Designing a minibinder against a Pseudomonadaceae heme-binding protein

A methionine, exposed on a helix of the target, lay at the centre of the site on this heme-binding protein from Pseudomonadaceae. The binder was a helical protein of 69 residues. All structures and outcomes here came from computed predictions, not from measurements.

Target sequence: MNGKTTHTPYLRQVGSITLPLARHALQAALDKAAELSVRISVSVVDAAGHLIHLAHMDGATLQSRDIALNKALTAVGFGFSTSAWEARLESRSAAVRQGLPLQPRMALFGGGEPFLQQGATLGAIGVSGASEQEDVLCAMAAVHAVASLLDQPSQRAAGEDRA

Starting binder sequence: SLSDEEVKAVIKAMADGDYSAFQGLSDEEKKQVIHAILEDGRYVDALTELAQNMPEYRELIKEVLDSMN

Folding the sequences together gives this model.
């Protein structure tokens, strides 16, 4: 019996957000949109980039639906805020600067945010339909809600035994 | 309150993973920095890191988010 061996892992475990958490994230973005008096589309994807949850507010522009999804996919794929792409592209070759925005499922401007835990990307949210800043505010409301939910007391022992 | 230059210096340090200057600020100054990050958007991933890894700052982030309507 191997008590301790070095194994070449051919499988890995991937932590991923669930639909219940995606519902909370999406609602936080919608609540912020209401506070800002804007109409947005919101997409939430899991760690593998599968669309889990989507809302398209009445009166949001048609194109915002696909753009919100692309922001979520870009955020989960690269693992950082889509607003960071402006600065990141400045240091890239002309081929990357011109070609990367042309790739399918890319949105290289603000409103996409990954859900991170200890360096792992668990999913992402994308928001589109308002100004870039307003999209970011809505997405950040969701990031805050997700981080707070992951710190719920159910992840902490009760602190003492209730014996 | 911090000058614009002081705010930018703190933000650049945070973007490089150095939070020591931010942690030394008063709560009012911390909110000033958070507001500037949300206003510009360029360094928003530093707030994602704060929310995930430094839960003591979540209430300040919420306060700033709530103030921006």
């Amino acid at each position: 019996m191997n008590g301790k061996t070095t194994h070449t892992p051919y499988l890995r475990q991937v932590g991923s957000i669930t639909l219940p958490l995606a519902r909370h994230a999406l609602q936080a973005a919608l609540d912020k949109a209401a506070e800002l008096s804007v109409r947005i589309s919101v997409s939430v994807v899991d760690a593998a980039g599968h669309l889990i949850h989507l809302a398209h507010m009445d009166g949001a522009t048609l194109q915002s639906r696909d753009i919100a999804l692309n922001k979520a996919l870009t955020a989960v794929g690269f693992g950082f805020s889509t607003s960071a792409w402006e600065a990141r592209l400045e240091s890239r070759s002309a081929a990357v600067r011109q070609g990367l925005p042309l790739q399918p499922r890319m949105a290289l401007f603000g409103g996409g945010e990954p859900f991170l835990q200890q360096g792992a990307t668990l999913g992402a949210i994308g928001v589109s339909g308002a100004s870039e800043q307003e999209d970011v505010l809505c997405a950040m409301a969701a990031v805050h809600a997700v981080a707070s939910l992951l710190d719920q007391p159910s992840q902490r022992a009760a602190g003492e035994d209730r014996a | 309150s911090l000058s614009d230059e002081e705010v930018k210096a703190v933000i650049k340090a945070m973007a490089d993973g150095d939070y020591s200057a931010f942690q030394g600020l008063s709560d009012e100054e911390k909110k000033q920095v958070i507001h500037a990050i949300l206003e510009d958007g360029r360094y928003v991933d530093a707030l994602t890191e704060l929310a995930q890894n430094m839960p003591e700052y979540r209430e300040l982030i919420k306060e700033v988010l709530d103030s921006m309507n």

That methionine, M140, was surrounded by the binder's L38, V44 and L65. On binder helix 4, T48 hydrogen-bonded to target E113, and Q52 rested on target L116. On helix 5, R58, I61 and K62 gathered around target H144. Each variant was made from, and compared with, the best design so far, called the current lead.

1. The binder was modified through V44E and I61E, and its predicted affinity for the target fell sharply. V44 had rested against target V136 and M140, and I61 against target H144, but the variant could not be placed on the target with confidence. Putting carboxylates where hydrophobic side chains had packed was probably costly, although neither change was tested alone. The starting design remained the current lead.

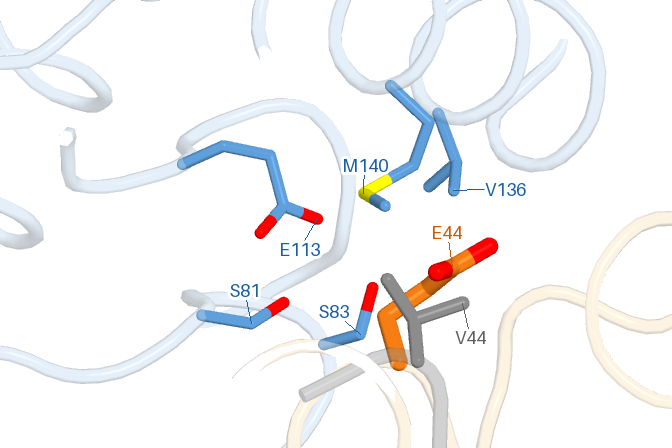
Binder change V44E is shown near target V136 and M140, with the old side chain gray, the new one orange and target residues blue. These views use one predicted model apiece and draw its polar contacts as dashes; only those that persist from model to model count as bonds in the text.

2. T48Y and Q52F, when compared with the current lead, produced about equivalent predicted binding. Y48 kept the hydrogen bond to target E113, added one to the backbone of target P114, and lay against target P114, L116 and V143. F52 reached beyond target L116 to F115, V143 and A147. Meanwhile binder V44 lost target V136, and binder D45 came close to the like-charged target E113, which may have offset the extra packing. Neither change was kept.

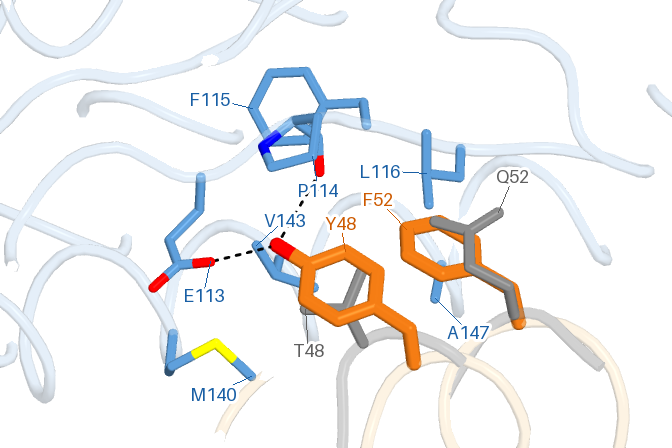
Binder changes T48Y and Q52F are shown with target E113, P114, F115, L116 and V143.

3. Against the current lead, the variant with Q52T, L65W and M68W lost heavily on predicted affinity. T52 still touched target L116, while W65 added target A141 and H144, and W68 added target Q133. However, both tryptophan positions lost their backbone hydrogen bonds to target K32, and binder L38 and I61 lost target M140 and H144, respectively. The bulky rings may have pushed their neighbours out of place.

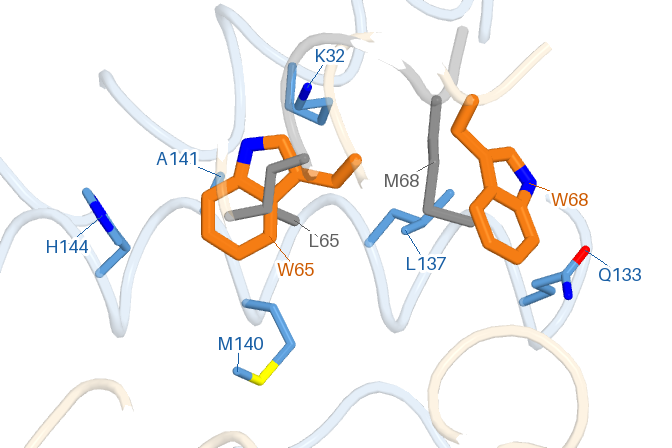
Binder changes L65W and M68W appear beside target K32, Q133, L137, M140 and H144.

4. One would have expected the variant with R58T and D66L to bind far more weakly than the current lead. R58 had formed a salt bridge with target D151 and lain along target H144 and A147, a span too long for threonine. D66L removed an acid from near target E35, but any relief of repulsion did not rescue the pair. No reliable bound arrangement emerged, so the new contacts were unknown.

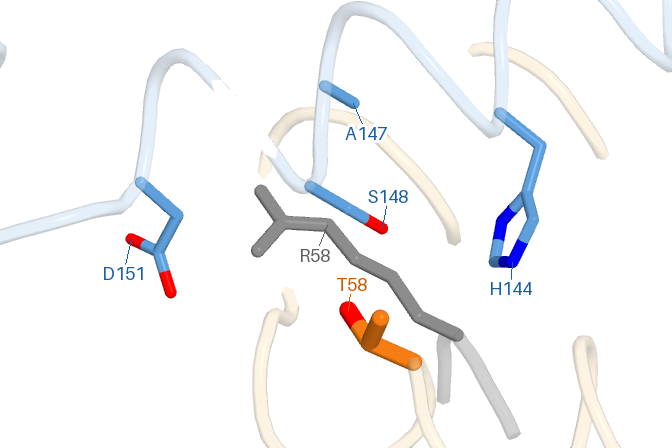
Binder change R58T is drawn with target H144, A147, S148 and D151.

5. With E39K and L65F, the binder's computed affinity dropped steeply. E39 had only grazed target Q133, whereas L65 had packed against target M140 and made a backbone hydrogen bond to target K32. The modelled complex was too uncertain to interpret. A rigid ring may have fitted poorly at position 65, but the charge reversal at 39 could also have contributed.

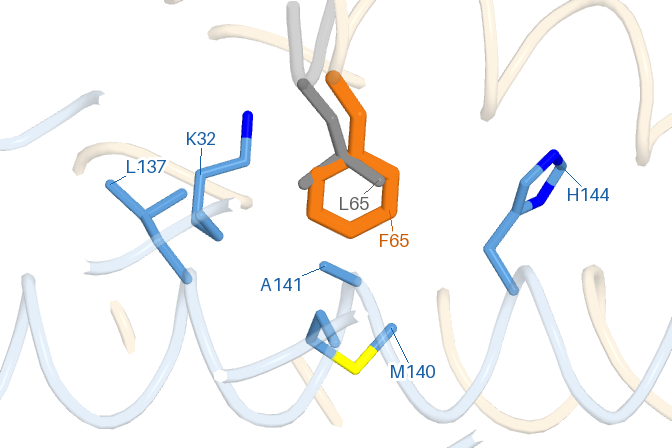
Binder change L65F is shown among target K32, L137, M140, A141 and H144.

6. R42M, T48V and K62E produced looser predicted binding than the current lead. M42 settled against target A87, which arginine had only brushed, and E62 stayed on target H144. V48 touched target L116 and V143 but, lacking a hydroxyl, gave up the hydrogen bond to target E113. That lost bond was a plausible cause, though the three changes were not separated.

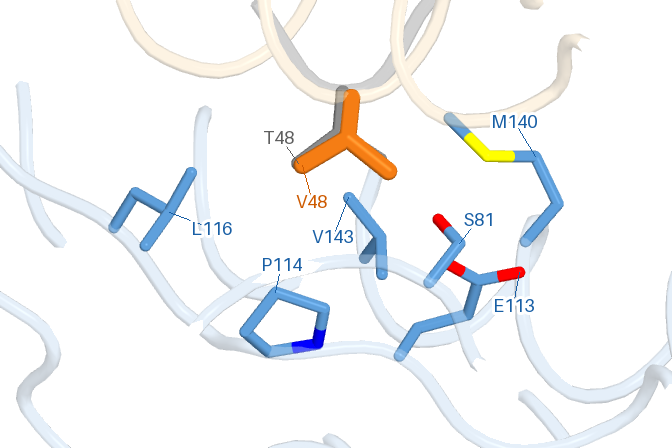
Binder change T48V appears with target E113, P114, L116 and V143.

7. Against the current lead, the variant with L47Q and D66L lost by a wide margin on predicted affinity. It had no dependable placement on the target. L47 had scarcely touched target M140, and D66 had sat near the like-charged target E35, so the old contacts did not explain the loss. D66L had now appeared in two poorly performing variants, each time with another change.

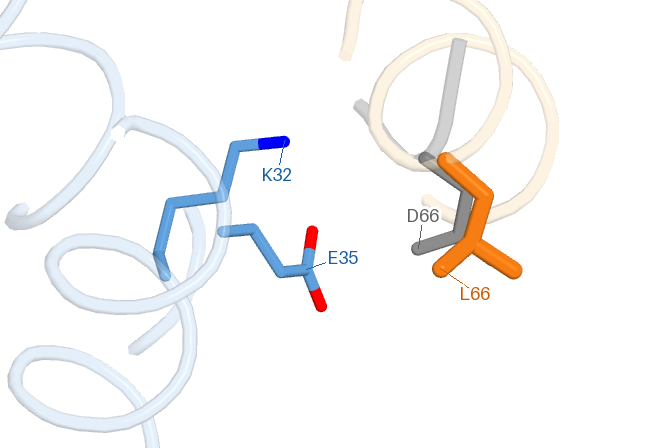
Binder change D66L is shown near target K32 and E35, with the variant laid onto the earlier design's pose.

8. The variant with K62D and L65M was expected to bind much more weakly than the current lead. D62 added a hydrogen bond to target H144, and M65 lay against target M140 and A141. Yet position 65 lost its backbone hydrogen bond to target K32, binder R58 lost its own to target H144, and binder L38 left target L137 and M140. The local gains apparently came at the price of poorer seating overall.

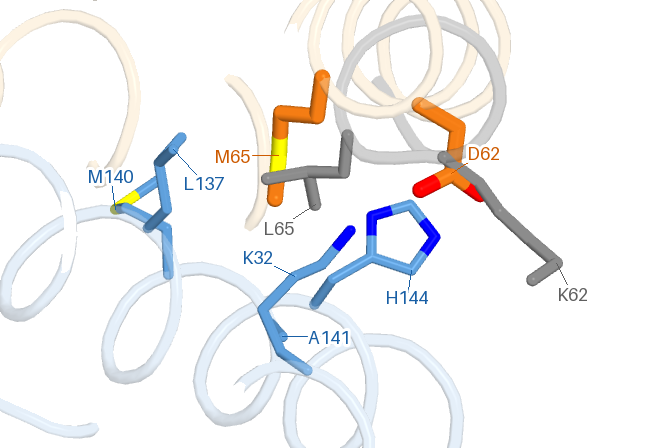
Binder changes L65M and K62D are drawn with target K32, M140, A141 and H144.

9. The binder was modified through T48N and Q52N, and its predicted affinity rose greatly. N48 kept the hydrogen bond to target E113, added one to the backbone of target P114, and packed against target V143. N52, like the longer glutamine, touched target L116. The compact amide at 48 seemed to satisfy both polar partners without the shifts elsewhere seen in the tyrosine variant, though Q52N may have shared the credit. This variant became the current lead.

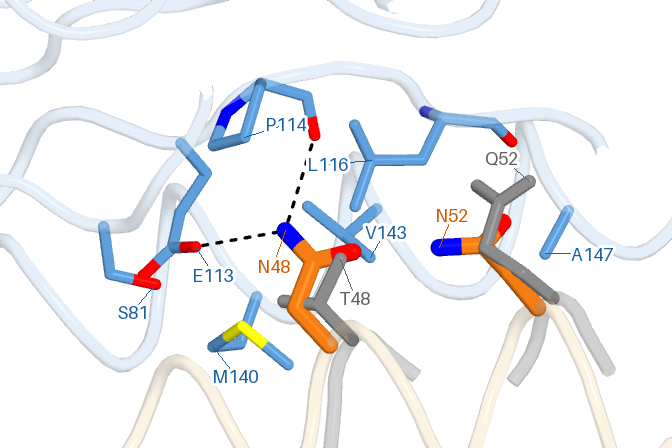
Binder changes T48N and Q52N are shown with target E113, P114, L116 and V143.

10. E39A, N48T and L65I, when compared with the current lead, produced far looser modelled binding. Position 39 remained barely in reach of target Q133, and I65 preserved the contacts with target K32 and M140 while adding A141. T48 hydrogen-bonded to target S81 and E113, but lost the bond to the target P114 backbone and the packing against target V143. The contacts pointed to the return of threonine as the likeliest cause.

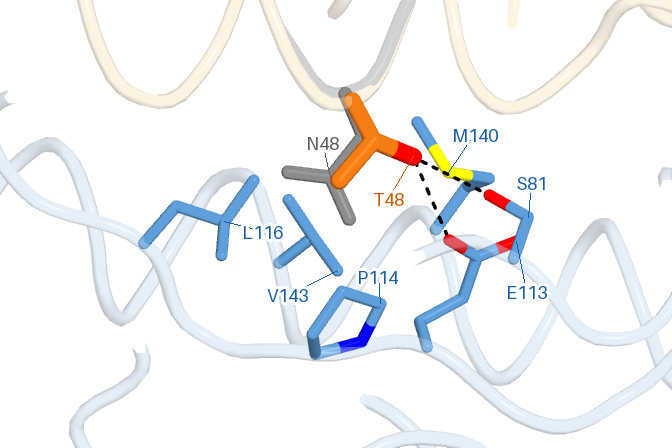
Binder change N48T appears beside target S81, E113, P114 and V143.

11. Against the current lead, the variant with R42E, N48L and R58W lost badly on computed affinity. No trustworthy complex was obtained. R42 had been peripheral, but leucine could not reproduce the hydrogen bonds from N48 to target E113 and P114, and tryptophan could not replace the salt bridge from R58 to target D151. Removing both polar anchors together probably accounted for much of the loss.

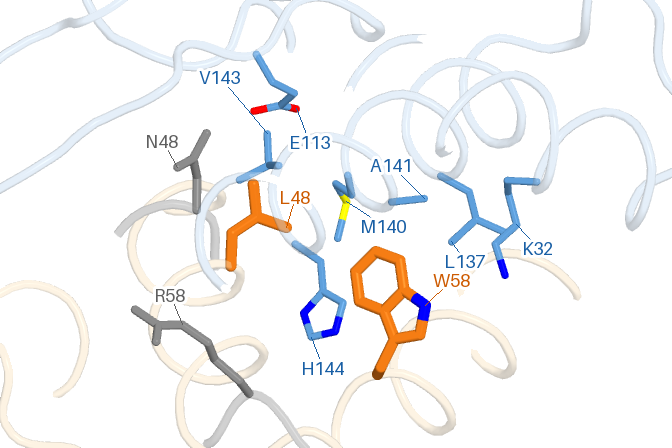
Binder changes N48L and R58W are drawn with target E113, M140, V143 and H144.

12. One would have expected the variant with L38S and N52W to hold the target far more weakly than the current lead did. W52 spread from target L116 onto F115, V143, V146 and A147. In contrast, the small, polar S38 gave up target L137 and M140 and only skimmed Q133. Binder V44 also left target V136 and M140, and binder G41 lost its backbone hydrogen bond to target S83. Extra surface at one edge seemed a poor trade for the central hydrophobic packing.

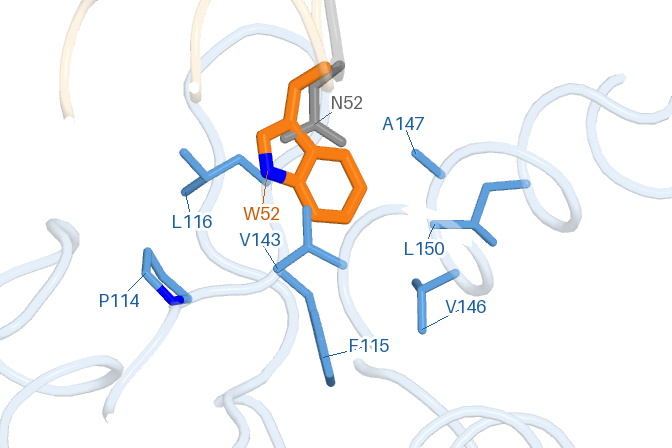
Binder change N52W is shown with target F115, L116, V143, V146 and A147.

13. Through D16A, L50M and A51I, the binder's predicted affinity rose. Positions 16 and 50 made no persistent target contact before or after. A51 had hardly reached target A147, whereas the larger I51 packed against target V143 and H144. Binder L65 also gained target H144, while binder R58 lost its packing against target D151 but kept the salt bridge. Isoleucine probably filled a gap, although indirect effects of the other changes could not be excluded. All three were carried into the new current lead.

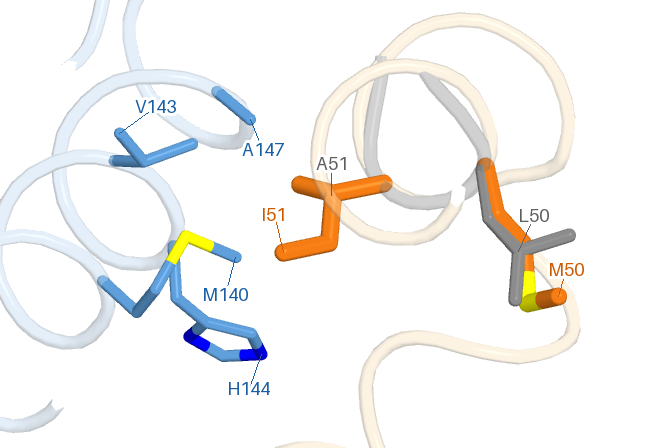
Binder changes A51I and L50M appear with target M140, V143, H144 and A147.

14. E39Q and N48D produced looser predicted binding than the current lead. Q39, like the glutamate, barely met target Q133. D48 touched target M140 but lost the hydrogen bonds to target E113 and P114, and it placed a negative charge beside that glutamate. Aspartate has nearly the shape of asparagine but lacks its donor group, so the result suggested that this position needed the chemistry as well as the size.

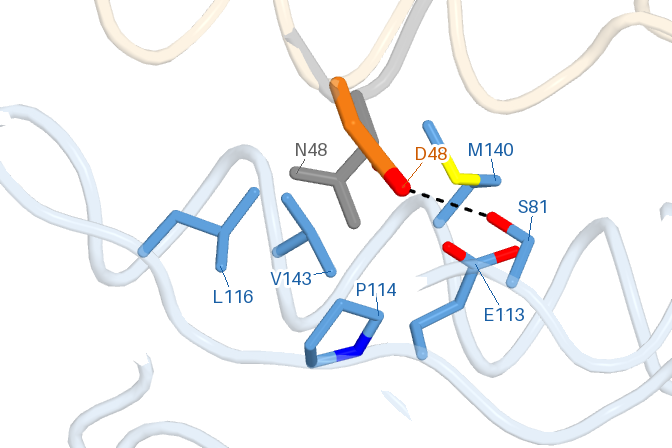
Binder change N48D is drawn beside target E113, P114, M140 and V143.

15. Against the current lead, the variant with N48L, N52L and L65R fell far behind on predicted affinity. Its position on the target could not be established. N48L removed the donor to target E113 and P114, N52L altered the contact with target L116, and L65R put a charge where leucine had covered target M140 and H144. The first and last looked the most damaging, but none was isolated.

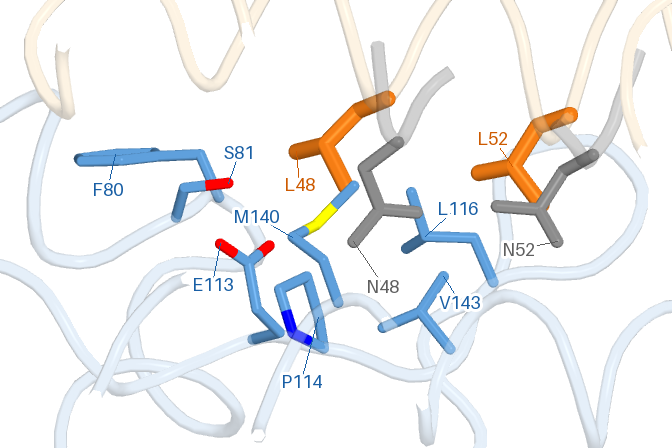
Binder changes N48L and N52L are shown near target E113, P114 and L116, with the variant superimposed on the earlier design's pose.

16. The variant with N48T, I51A and K62R was expected to bind far more weakly than the current lead. R62 stayed on target H144, as lysine had. T48 again bonded to target S81 and E113 while losing target P114 and V143. A51 only brushed target V143 and A147, and both it and binder L65 lost target H144. Undoing the contacts gained at 48 and 51 probably explained the decline, and the current lead was retained.

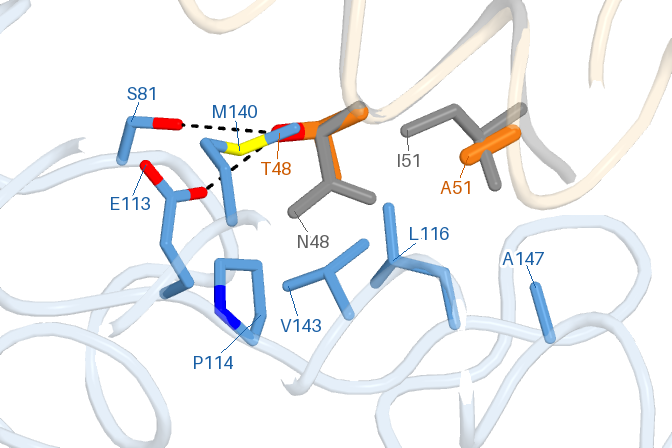
Binder changes N48T and I51A appear with target S81, E113, P114, V143 and A147.

The best design overall was variant 13, which carried D16A, T48N, L50M, A51I and Q52N. It was predicted to bind far better than the starting design, and its interface was modelled with confidence.

Final binder sequence: SLSDEEVKAVIKAMAAGDYSAFQGLSDEEKKQVIHAILEDGRYVDALNEMINNMPEYRELIKEVLDSMN

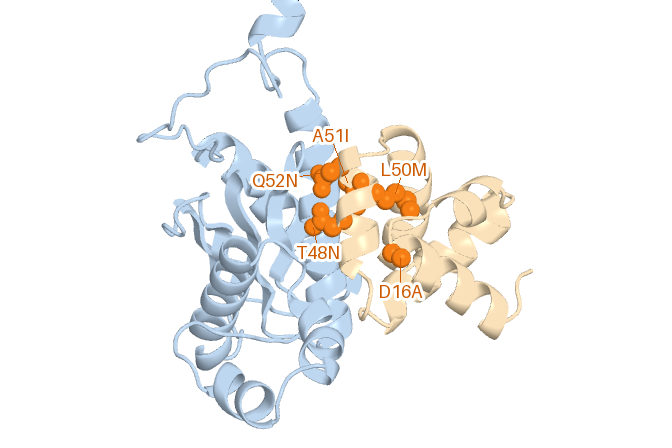
The whole final complex is shown with the target pale blue, the binder pale orange and the side chains that differ from the start as orange spheres.

Because changes always came in groups, the preferences of single positions remained inferences. The predictions favored a binder with aliphatic side chains over the target helix bearing M140: leucine at 38 and 65, valine at 44, and isoleucine at 51 and 61. Around these they favored specific polar partners, above all asparagine at 48 for target E113 and the P114 backbone, along with arginine at 58 for target D151. A modest asparagine at 52 sufficed beside target L116, and the best design kept backbone hydrogen bonds to target S81, S83 and K32.

The predictions disfavored variants that put charged or small polar residues into the hydrophobic patch, placed an acid or a purely hydrophobic residue at 48, or replaced binder R58 or L65. Aromatic side chains never came with a predicted gain, even where they touched more of the target. The favored additions were compact ones that supplied a hydrogen bond or filled a gap while leaving the packing around target M140 intact.